The target is bacterial aspartate 1-decarboxylase, the enzyme that makes β-alanine for pantothenate synthesis.

Target sequence: MQEFMLKAKLHRATITHAELSYEGSLSIDQELMAAVGLREFERIHIYNINNGERFETYAIKAPGGSGTVGLNGAAARKGMVGDLIIIVSYCLVDAADLANYRPQIALLGSNNRIKEMIAG

The site spans strands and loops, mainly around target Thr16 to Tyr22 and Ile60 to Thr68, along with Ser27 and Asn111. The binder is a nanobody that meets it with all three CDR loops and some framework residues. Numbering runs sequentially along each chain, without an antibody scheme.

Starting nanobody: QVKLEESGGGLVQAGGSLRLSCAASGRTSSIVFSGWFRQTPGKERELVAAIWSSGGTTHYADSVKGRFTISRDNAKSTVYLQMNSLKPEDTAVYYCAAWDPRSLKDYWGPGTQVTVSS

Computed backbone of the complex, before any changes:
């Protein structure tokens, strides 16, 4: 039996751009992606703290260290620059492996820098 | 398809000022992010200042807040970094960077040396 588990979380990211004319995706600073094990083109879920919107899209890499978290395409209708969002991904884990399973979670602060890695 | 070129670096006394310029040429209309990074030998590069085209959002490293200002002249496709109250700790090679989400490619200039003497 497999369980559907939280895999990765970037908590309280600040939207830095919103570009309606681009293909739908969320741009994410690749150092942030690496810190929580997110992969380019991975399905992600976005929860907007400011307006309550929830949607899914896929991740694309933005330059490492830039602090970029950006709404592209249709996602730009779901938030605005300055909004705080939660970025999550989920995965299937065999029930036999759950005892040692830990998701990778980062809390973000100013300039989308990692403030704290949270032990799951 | 985007070329970046920095200018304005050099030697300056502590407390002094420099203005760096980053001229972009080529297909610049879709650039979303522009920024300045710096690097000293043996260390990873760090973001100094960033500006995003939508909304005019800016970010600054804590070590330069209140001393450095990033700005953009879209008509000239040029990004500036005004560096005031310079300290010896600001000594580094400064790189201009730009990014376009449609190309999935980041662009970097060759870098300009800034040296702050005590």
């Amino acid at each position: 039996m497999q369980e559907f588990m939280l895999k990765a979380k970037l908590h309280r990211a600040t939207i830095t751009h919103a570009e309606l004319s681009y293909e739908g995706s969320l741009s994410i600073d690749q150092e942030l992606m690496a810190a929580v094990g997110l992969r380019e083109f991975e399905r992600i879920h976005i929860y907007n703290i400011n307006n309550g919107e929830r949607f899914e899209t896929y991740a694309i890499k933005a330059p490492g260290g830039s602090g970029t978290v950006g709404l592209n395409g249709a996602a730009a209708r779901k938030g605005m620059v300055g909004d705080l969002i939660i970025i999550v991904s989920y995965c299937l884990v065999d029930a036999a492996d759950l005892a040692n399973y830990r998701p990778q979670i980062a809390l973000l602060g100013s300039n989308n820098r990692i403030k704290e890695m949270i032990a799951g | 398809q985007v070329k970046l070129e920095e200018s304005g670096g050099g030697l300056v006394q502590a407390g002094g000022s420099l203005r760096l310029s980053c001229a972009a040429s080529g297909r610049t209309s879709s650039i979303v992010f522009s920024g300045w990074f710096r690097q000293t030998p043996g260390k990873e590069r760090e973001l100094v200042a960033a500006i995003w085209s939508s909304g005019g959002t800016t970010h600054y490293a804590d070590s330069v807040k209140g001393r450095f200002t990033i700005s953009r002249d879209n008509a000239k496709s040029t990004v500036y970094l005004q560096m005031n109250s310079l300290k010896p700790e600001d000594t580094a090679v400064y790189y201009c960077a730009a990014w376009d989400p449609r190309s999935l490619k980041d662009y970097w200039g060759p870098g300009t040396q800034v040296t702050v003497s005590s």

All structures are models, and computation alone decides whether a replacement strengthens, weakens or maintains binding. Each candidate is built from and compared with the reference, the best design so far.

## Candidate 1: S54P and D106L

Binder Ser54 in CDR2 hydrogen-bonds to the backbone of target Ala18, while Asp106 in CDR3 rests against target Pro63. Proline and leucine in their places are predicted to diminish binding sharply. No reliable pose emerges. Proline lacks serine's hydroxyl and constrains the loop, but either replacement could be responsible.

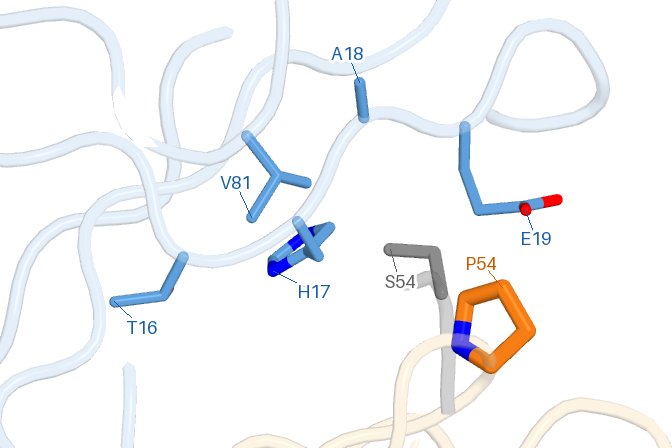
S54P near target Thr16 to Glu19 and Val81, with the old side chain gray, the new one orange and target residues blue. Here and below, any dashes link polar atoms that lie close in one sampled model; a bond that most other predictions lack is treated as absent in the text.

## Candidate 2: S34T and W52Q

Ser34 in CDR1 has no steady target contact, whereas Trp52 in CDR2 hydrogen-bonds to target Thr16 and Thr68 and packs against Thr16. With threonine and glutamine, predicted affinity falls steeply. The nanobody cannot be placed with confidence. Losing the broad indole ring is the likelier cause, though the replacements are not separated.

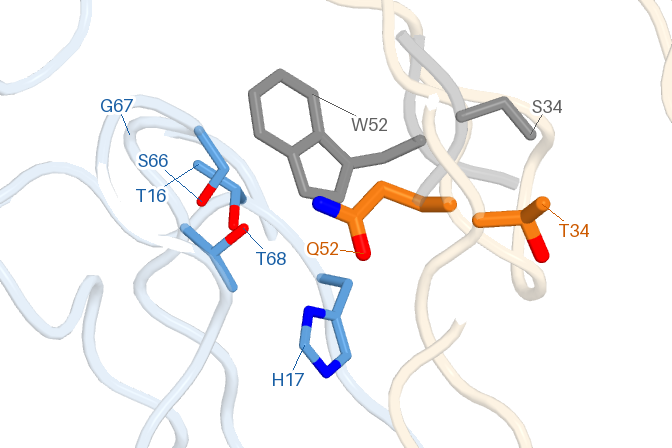
W52Q and S34T beside target Thr16, His17 and Ser66 to Thr68.

## Candidate 3: D106E

Binder Asp106, which touches target Pro63, becomes glutamate, keeping its charge and gaining a methylene. The candidate is predicted to bind much more tightly and becomes the reference. Glu106 retains that contact and adds a hydrogen bond to Gln30 in a target helix. The extra length probably brings the carboxylate within reach of the amide.

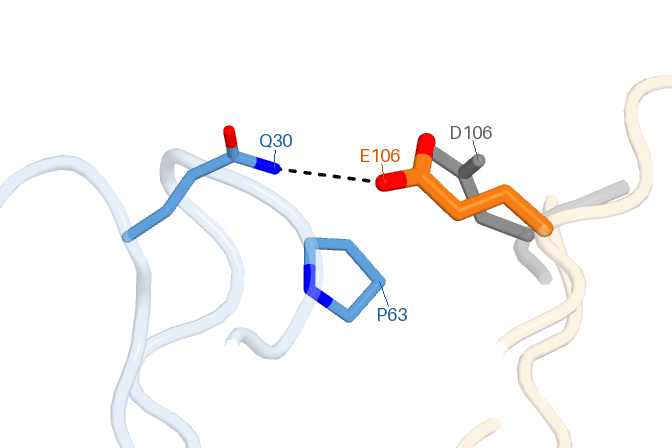
D106E with target Gln30 and Pro63.

## Candidate 4: F33Y and R102V

Phe33 in CDR1 lies against target Ser66. Arg102 in CDR3 contacts target Tyr22 and hydrogen-bonds to target Ser21. Replacing them with tyrosine and valine is predicted to impair binding severely. No dependable pose results. Valine has neither arginine's reach nor its hydrogen-bond donors, but the added tyrosine hydroxyl could also be at fault.

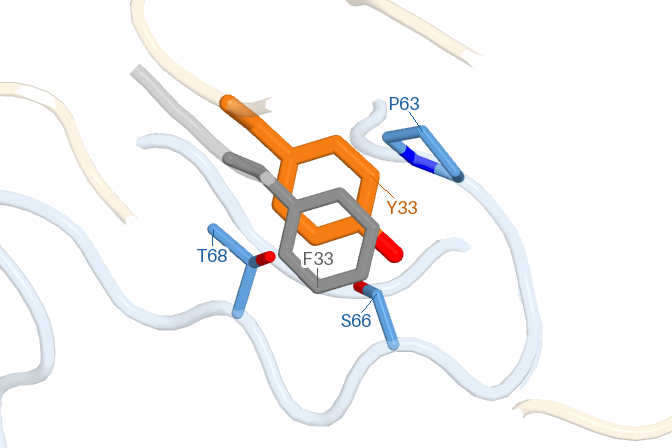
F33Y with target Pro63, Ser66 and Thr68.

## Candidate 5: W52F and E106L

Binder Trp52, against target Thr16, His17 and Thr68, becomes phenylalanine, and binder Glu106, against target Gln30 and Pro63, becomes leucine. The modelled interface deteriorates.

Phe52 still meets target Thr16 and Thr68, and Leu106 still meets target Pro63, but their hydrogen bonds vanish, as does the one from binder Ser54 to target Ala18. New contacts from binder Leu47 and His59 to the target's Gly65 to Gly67 loop apparently cannot make up for these polar interactions.

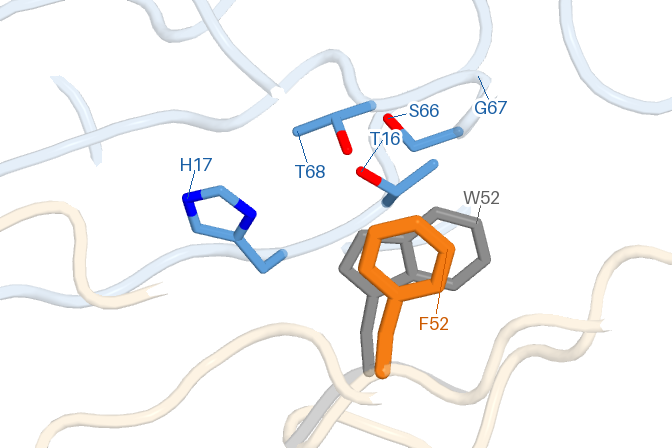
W52F beside target Thr16, His17 and Ser66 to Thr68.

## Candidate 6: P101L

Pro101 in CDR3, which touches target Tyr22, becomes leucine. Predicted affinity rises substantially, and this candidate is the new reference. Leu101 reaches target Glu19 and Asn72 as well as Tyr22, suggesting that it fills space the compact proline leaves open. CDR1 adjusts: Ser30 trades its backbone hydrogen bond to target Tyr22 for packing, and Val32 loses touch with target His17 and Tyr22.

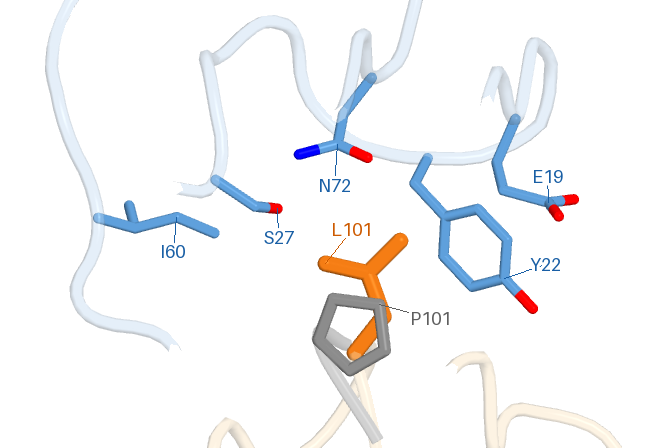
P101L among target Glu19, Tyr22, Ser27, Ile60 and Asn72.

## Candidate 7: F33N

Binder Phe33, against target Ser66, gives way to the smaller, polar asparagine. The candidate is predicted to bind far more weakly. Its placement is uncertain, so contacts offer no explanation, although the nonpolar ring may be needed to support this part of the interface.

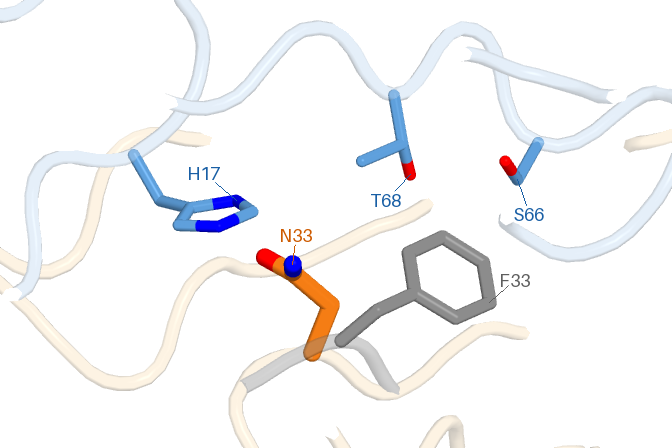
F33N laid onto the earlier design's pose, with target His17, Ser66 and Thr68.

## Candidate 8: S54I

In the reference, binder Ser54 touches target His17 and hydrogen-bonds to target Glu19 and the Ala18 backbone. Isoleucine here is predicted to diminish binding greatly. As with the earlier proline, no convincing pose is found. A bulky side chain without a hydroxyl probably suits this polar strand poorly.

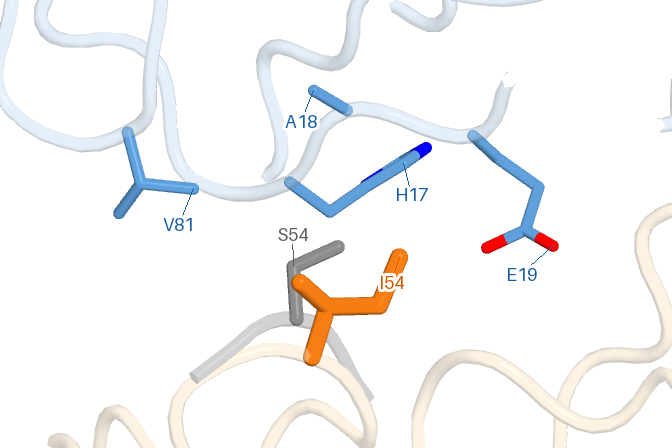
S54I beside target His17, Ala18, Glu19 and Val81.

## Candidate 9: F33Y

Tyrosine is now tried alone at binder Phe33, adding a hydroxyl to the ring that meets target Ser66. Predicted affinity falls sharply.

That contact survives, and binder Trp52 gains packing against target Ser66 and Gly67. However, framework Phe37 leaves target Gly65, and binder Glu106 loses its bond to target Gln30. Accommodating the hydroxyl seems to disturb contacts elsewhere.

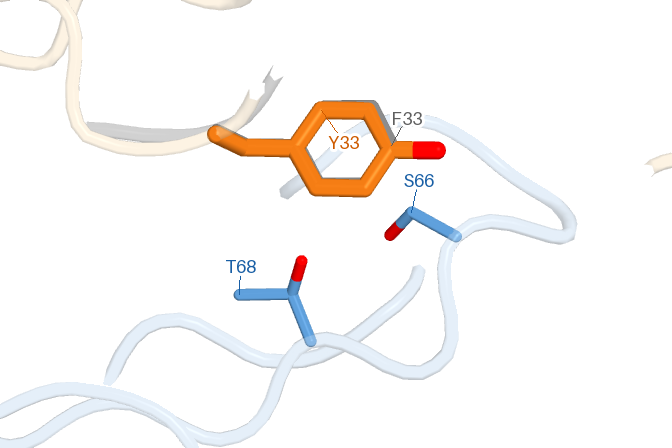
F33Y with target Ser66 and Thr68.

## Candidate 10: S29N and F33Y

Ser29 in CDR1, which only grazes target Tyr22, becomes asparagine, while binder Phe33, against target Ser66, again becomes tyrosine. The modelled interface deteriorates badly. Asn29 remains peripheral, and Tyr33 touches target Pro63 and Ser66. The bond from binder Glu106 to target Gln30 is again missing, consistent with a tyrosine penalty that asparagine does not relieve.

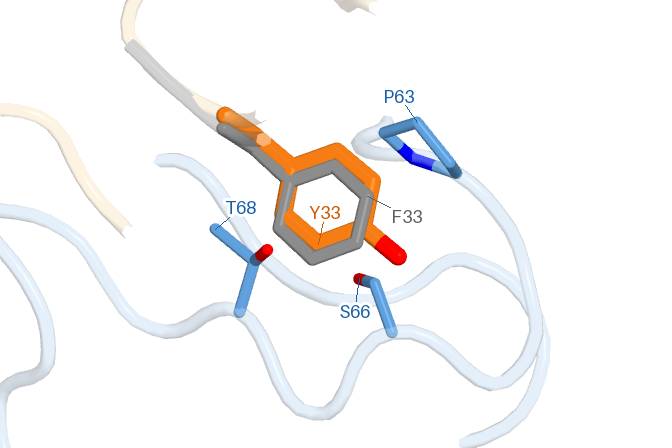
F33Y near target Pro63, Ser66 and Thr68.

## Candidate 11: L101I

Binder Leu101, against target Glu19, Tyr22 and Asn72, becomes its isomer isoleucine. Predicted binding is essentially unchanged, and the reference keeps leucine. Ile101 holds target Tyr22 and Asn72 but not Glu19, so that last contact appears dispensable when a similar aliphatic side chain occupies the space.

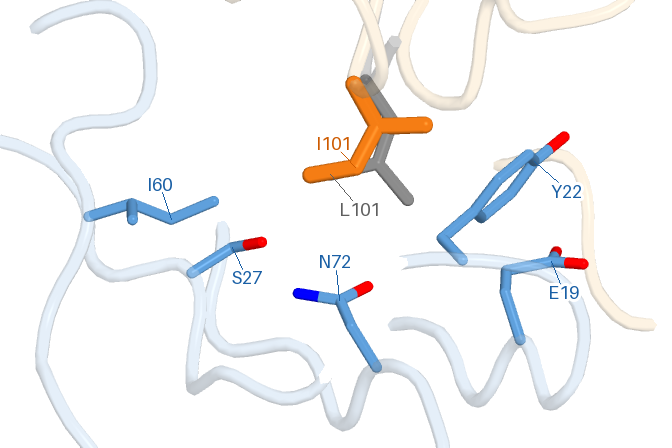
L101I among target Glu19, Tyr22, Ser27, Ile60 and Asn72.

## Candidate 12: F33Y and W52Q

Tyrosine replaces binder Phe33, against target Ser66, and glutamine replaces binder Trp52, against target Thr16, His17 and Thr68. Together they are predicted to impair binding heavily.

The pose shifts. Tyr33 now contacts target His17, Ser27, Ala62, Pro63 and Thr68, while Gln52 keeps only target His17. Tyrosine's wider contacts apparently do not compensate for the lost tryptophan interactions and the rearrangement.

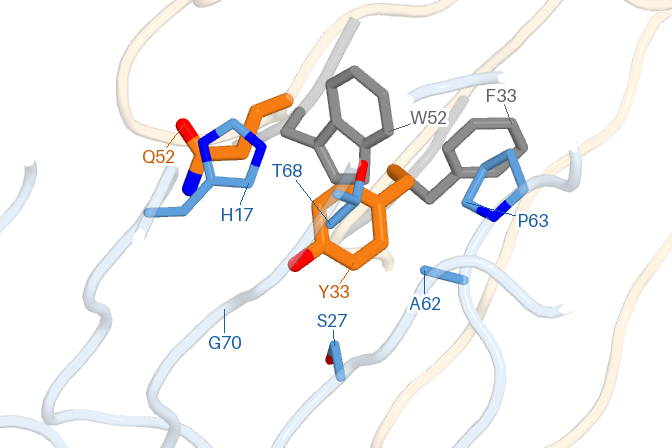
F33Y and W52Q, with the old binder laid onto the new pose, near target His17, Ser27, Ala62, Pro63 and Thr68.

## Candidate 13: W52K

Lysine replaces binder Trp52, which covers target Thr16, His17 and Thr68 and hydrogen-bonds to the threonines. The candidate is predicted to bind much more weakly. No trustworthy pose emerges. A flexible, charged chain presumably cannot reproduce the indole's combination of flat surface and fixed hydrogen-bond donor.

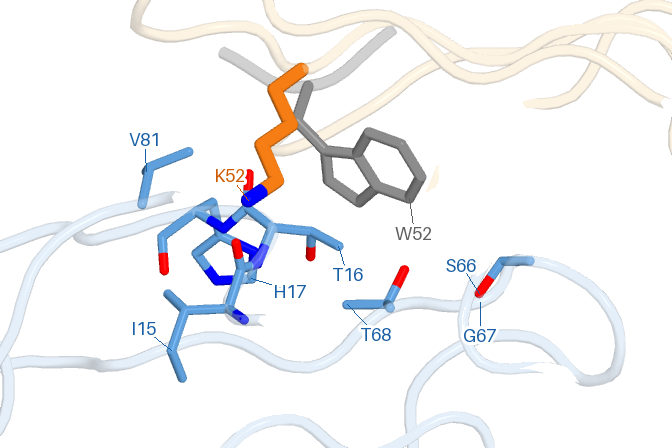
W52K laid onto the earlier design's pose, near target Thr16, His17, Ser66 to Thr68 and Val81.

## Candidate 14: H59S and L104R

His59 in CDR2 rests on target Asn111, and Leu104 in CDR3 only brushes target Ile60. Serine and arginine in their places are predicted to boost binding, and both enter the reference.

Ser59 has little contact with target Asn111, but Arg104 packs against target Phe41 and Ile60, and binder Val32 regains target His17. Arginine's long chain and flat guanidinium plausibly suit these aliphatic and aromatic neighbours, although neither replacement is tested alone.

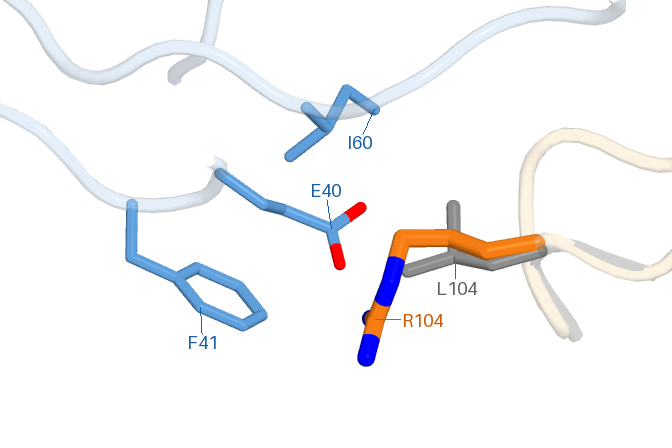
L104R with target Glu40, Phe41 and Ile60.

## Candidate 15: L101R

Arginine replaces binder Leu101, which contacts target Glu19, Tyr22 and Asn72. Predicted affinity falls steeply.

Arg101 keeps target Tyr22 and Asn72 and hydrogen-bonds to target Ser25 and the Glu23 backbone. Meanwhile, binder Trp52 loses its bond to target Thr16, and binder Trp99 leaves target Ile60. Fitting a long, charged side chain here probably costs more than its new bonds return.

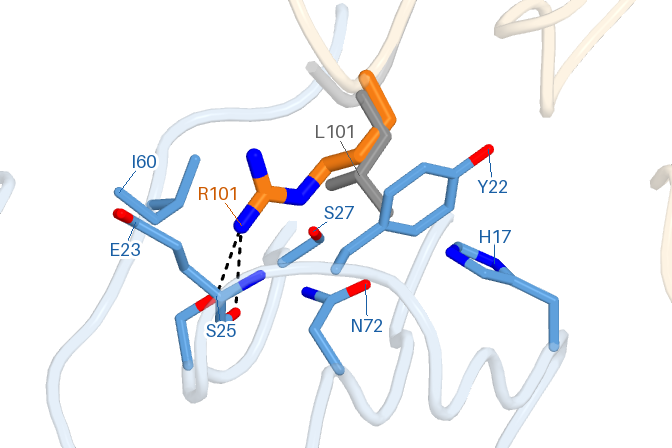
L101R near target Tyr22, Glu23, Ser25, Ile60 and Asn72.

## Candidate 16: S53Q and R104Y

Ser53 in CDR2 hydrogen-bonds to target Glu19, and binder Arg104 lies against target Phe41 and Ile60. Glutamine and tyrosine are predicted to diminish binding. Gln53 scarcely reaches target Glu19, and Tyr104 keeps only target Ile60. Either the missing hydrogen bond or the reduced packing could account for the decline.

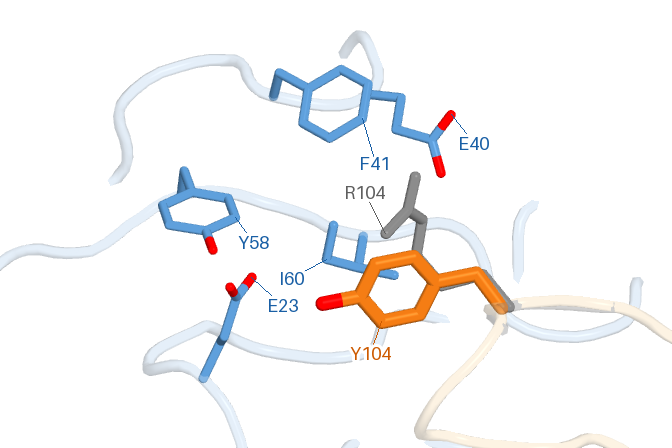
R104Y near target Glu40, Phe41, Tyr58 and Ile60.

## Candidate 17: V32Q

Val32 in CDR1, against target His17 and Glu19, becomes glutamine. The modelled interface deteriorates markedly. Gln32 gains a hydrogen bond to target His17 but leaves Glu19. Binder Phe37 also loses target Gly65, and binder Trp52 its bond to target Thr16. The longer, polar side chain may unsettle a fit that compact valine permits.

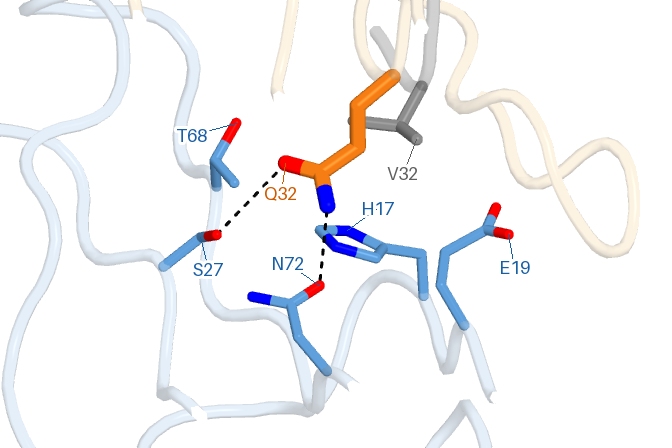
V32Q among target His17, Glu19, Ser27, Thr68 and Asn72.

## Candidate 18: L101F

Phenylalanine replaces binder Leu101 at its contact with target Glu19, Tyr22 and Asn72. The candidate is predicted to bind more weakly. The ring keeps target Tyr22 and Asn72, but binder Val32 switches from target Glu19 to Tyr22, and binder Trp52 loses its bond to target Thr16. Phenylalanine is suitably nonpolar but probably too bulky.

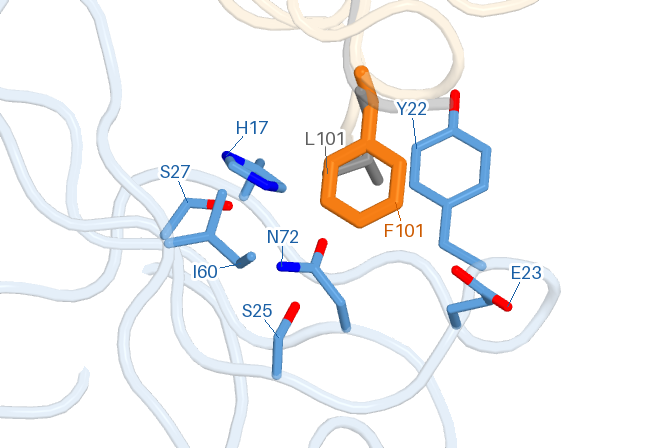
L101F near target His17, Tyr22, Ser27, Ile60 and Asn72.

## Candidate 19: L101T

Binder Leu101, against target Glu19, Tyr22 and Asn72, becomes the shorter, polar threonine. This is predicted to impair binding severely. Thr101 touches only target Tyr22, and binder Val32 again moves from target Glu19 to Tyr22. Like the original proline, threonine misses target Asn72, suggesting that it underfills the space.

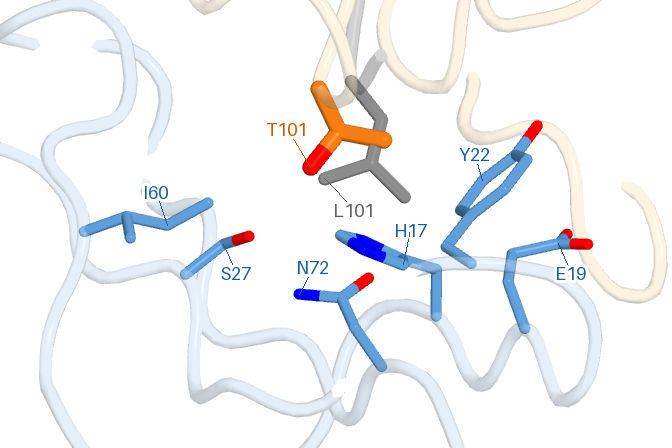
L101T near target Glu19, Tyr22, Ser27, Ile60 and Asn72.

## The final design

Candidate 14 is the best overall. It carries H59S, P101L, L104R and D106E, has a confidently modelled interface, and is predicted to bind far more tightly than the starting nanobody.

Final sequence: QVKLEESGGGLVQAGGSLRLSCAASGRTSSIVFSGWFRQTPGKERELVAAIWSSGGTTSYADSVKGRFTISRDNAKSTVYLQMNSLKPEDTAVYYCAAWDLRSRKEYWGPGTQVTVSS

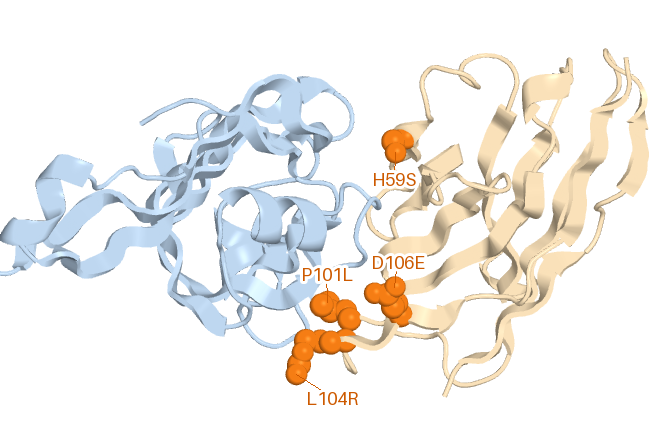
The whole final complex, with the target pale blue, the binder pale orange and side chains that differ from the start as orange spheres.

## What this target wants

In CDR3, the predictions favor a medium-sized aliphatic residue at 101, leucine or isoleucine, against target Tyr22 and Asn72, and glutamate at 106 to reach target Gln30. Arg104, against target Phe41 and Ile60, is favored together with binder Ser59. Binder Trp99 spans target Ser27, Ile60, Ala62 and Pro63, though its importance is untested.

In CDR1 and CDR2, they favor keeping compact Val32 against target His17 and Glu19, Phe33 against target Ser66, and Trp52 across target Thr16, His17 and Thr68. Small hydroxyl side chains at binder 54, and less certainly 53, suit the target strand at Ala18 and Glu19.

The predictions argue against polar replacements at binder 32 and 33, removing the indole at 52, nonpolar bulk at 54, and short, charged or aromatic residues at 101. They also disfavor gaining a hydrogen bond at the expense of the surrounding fit.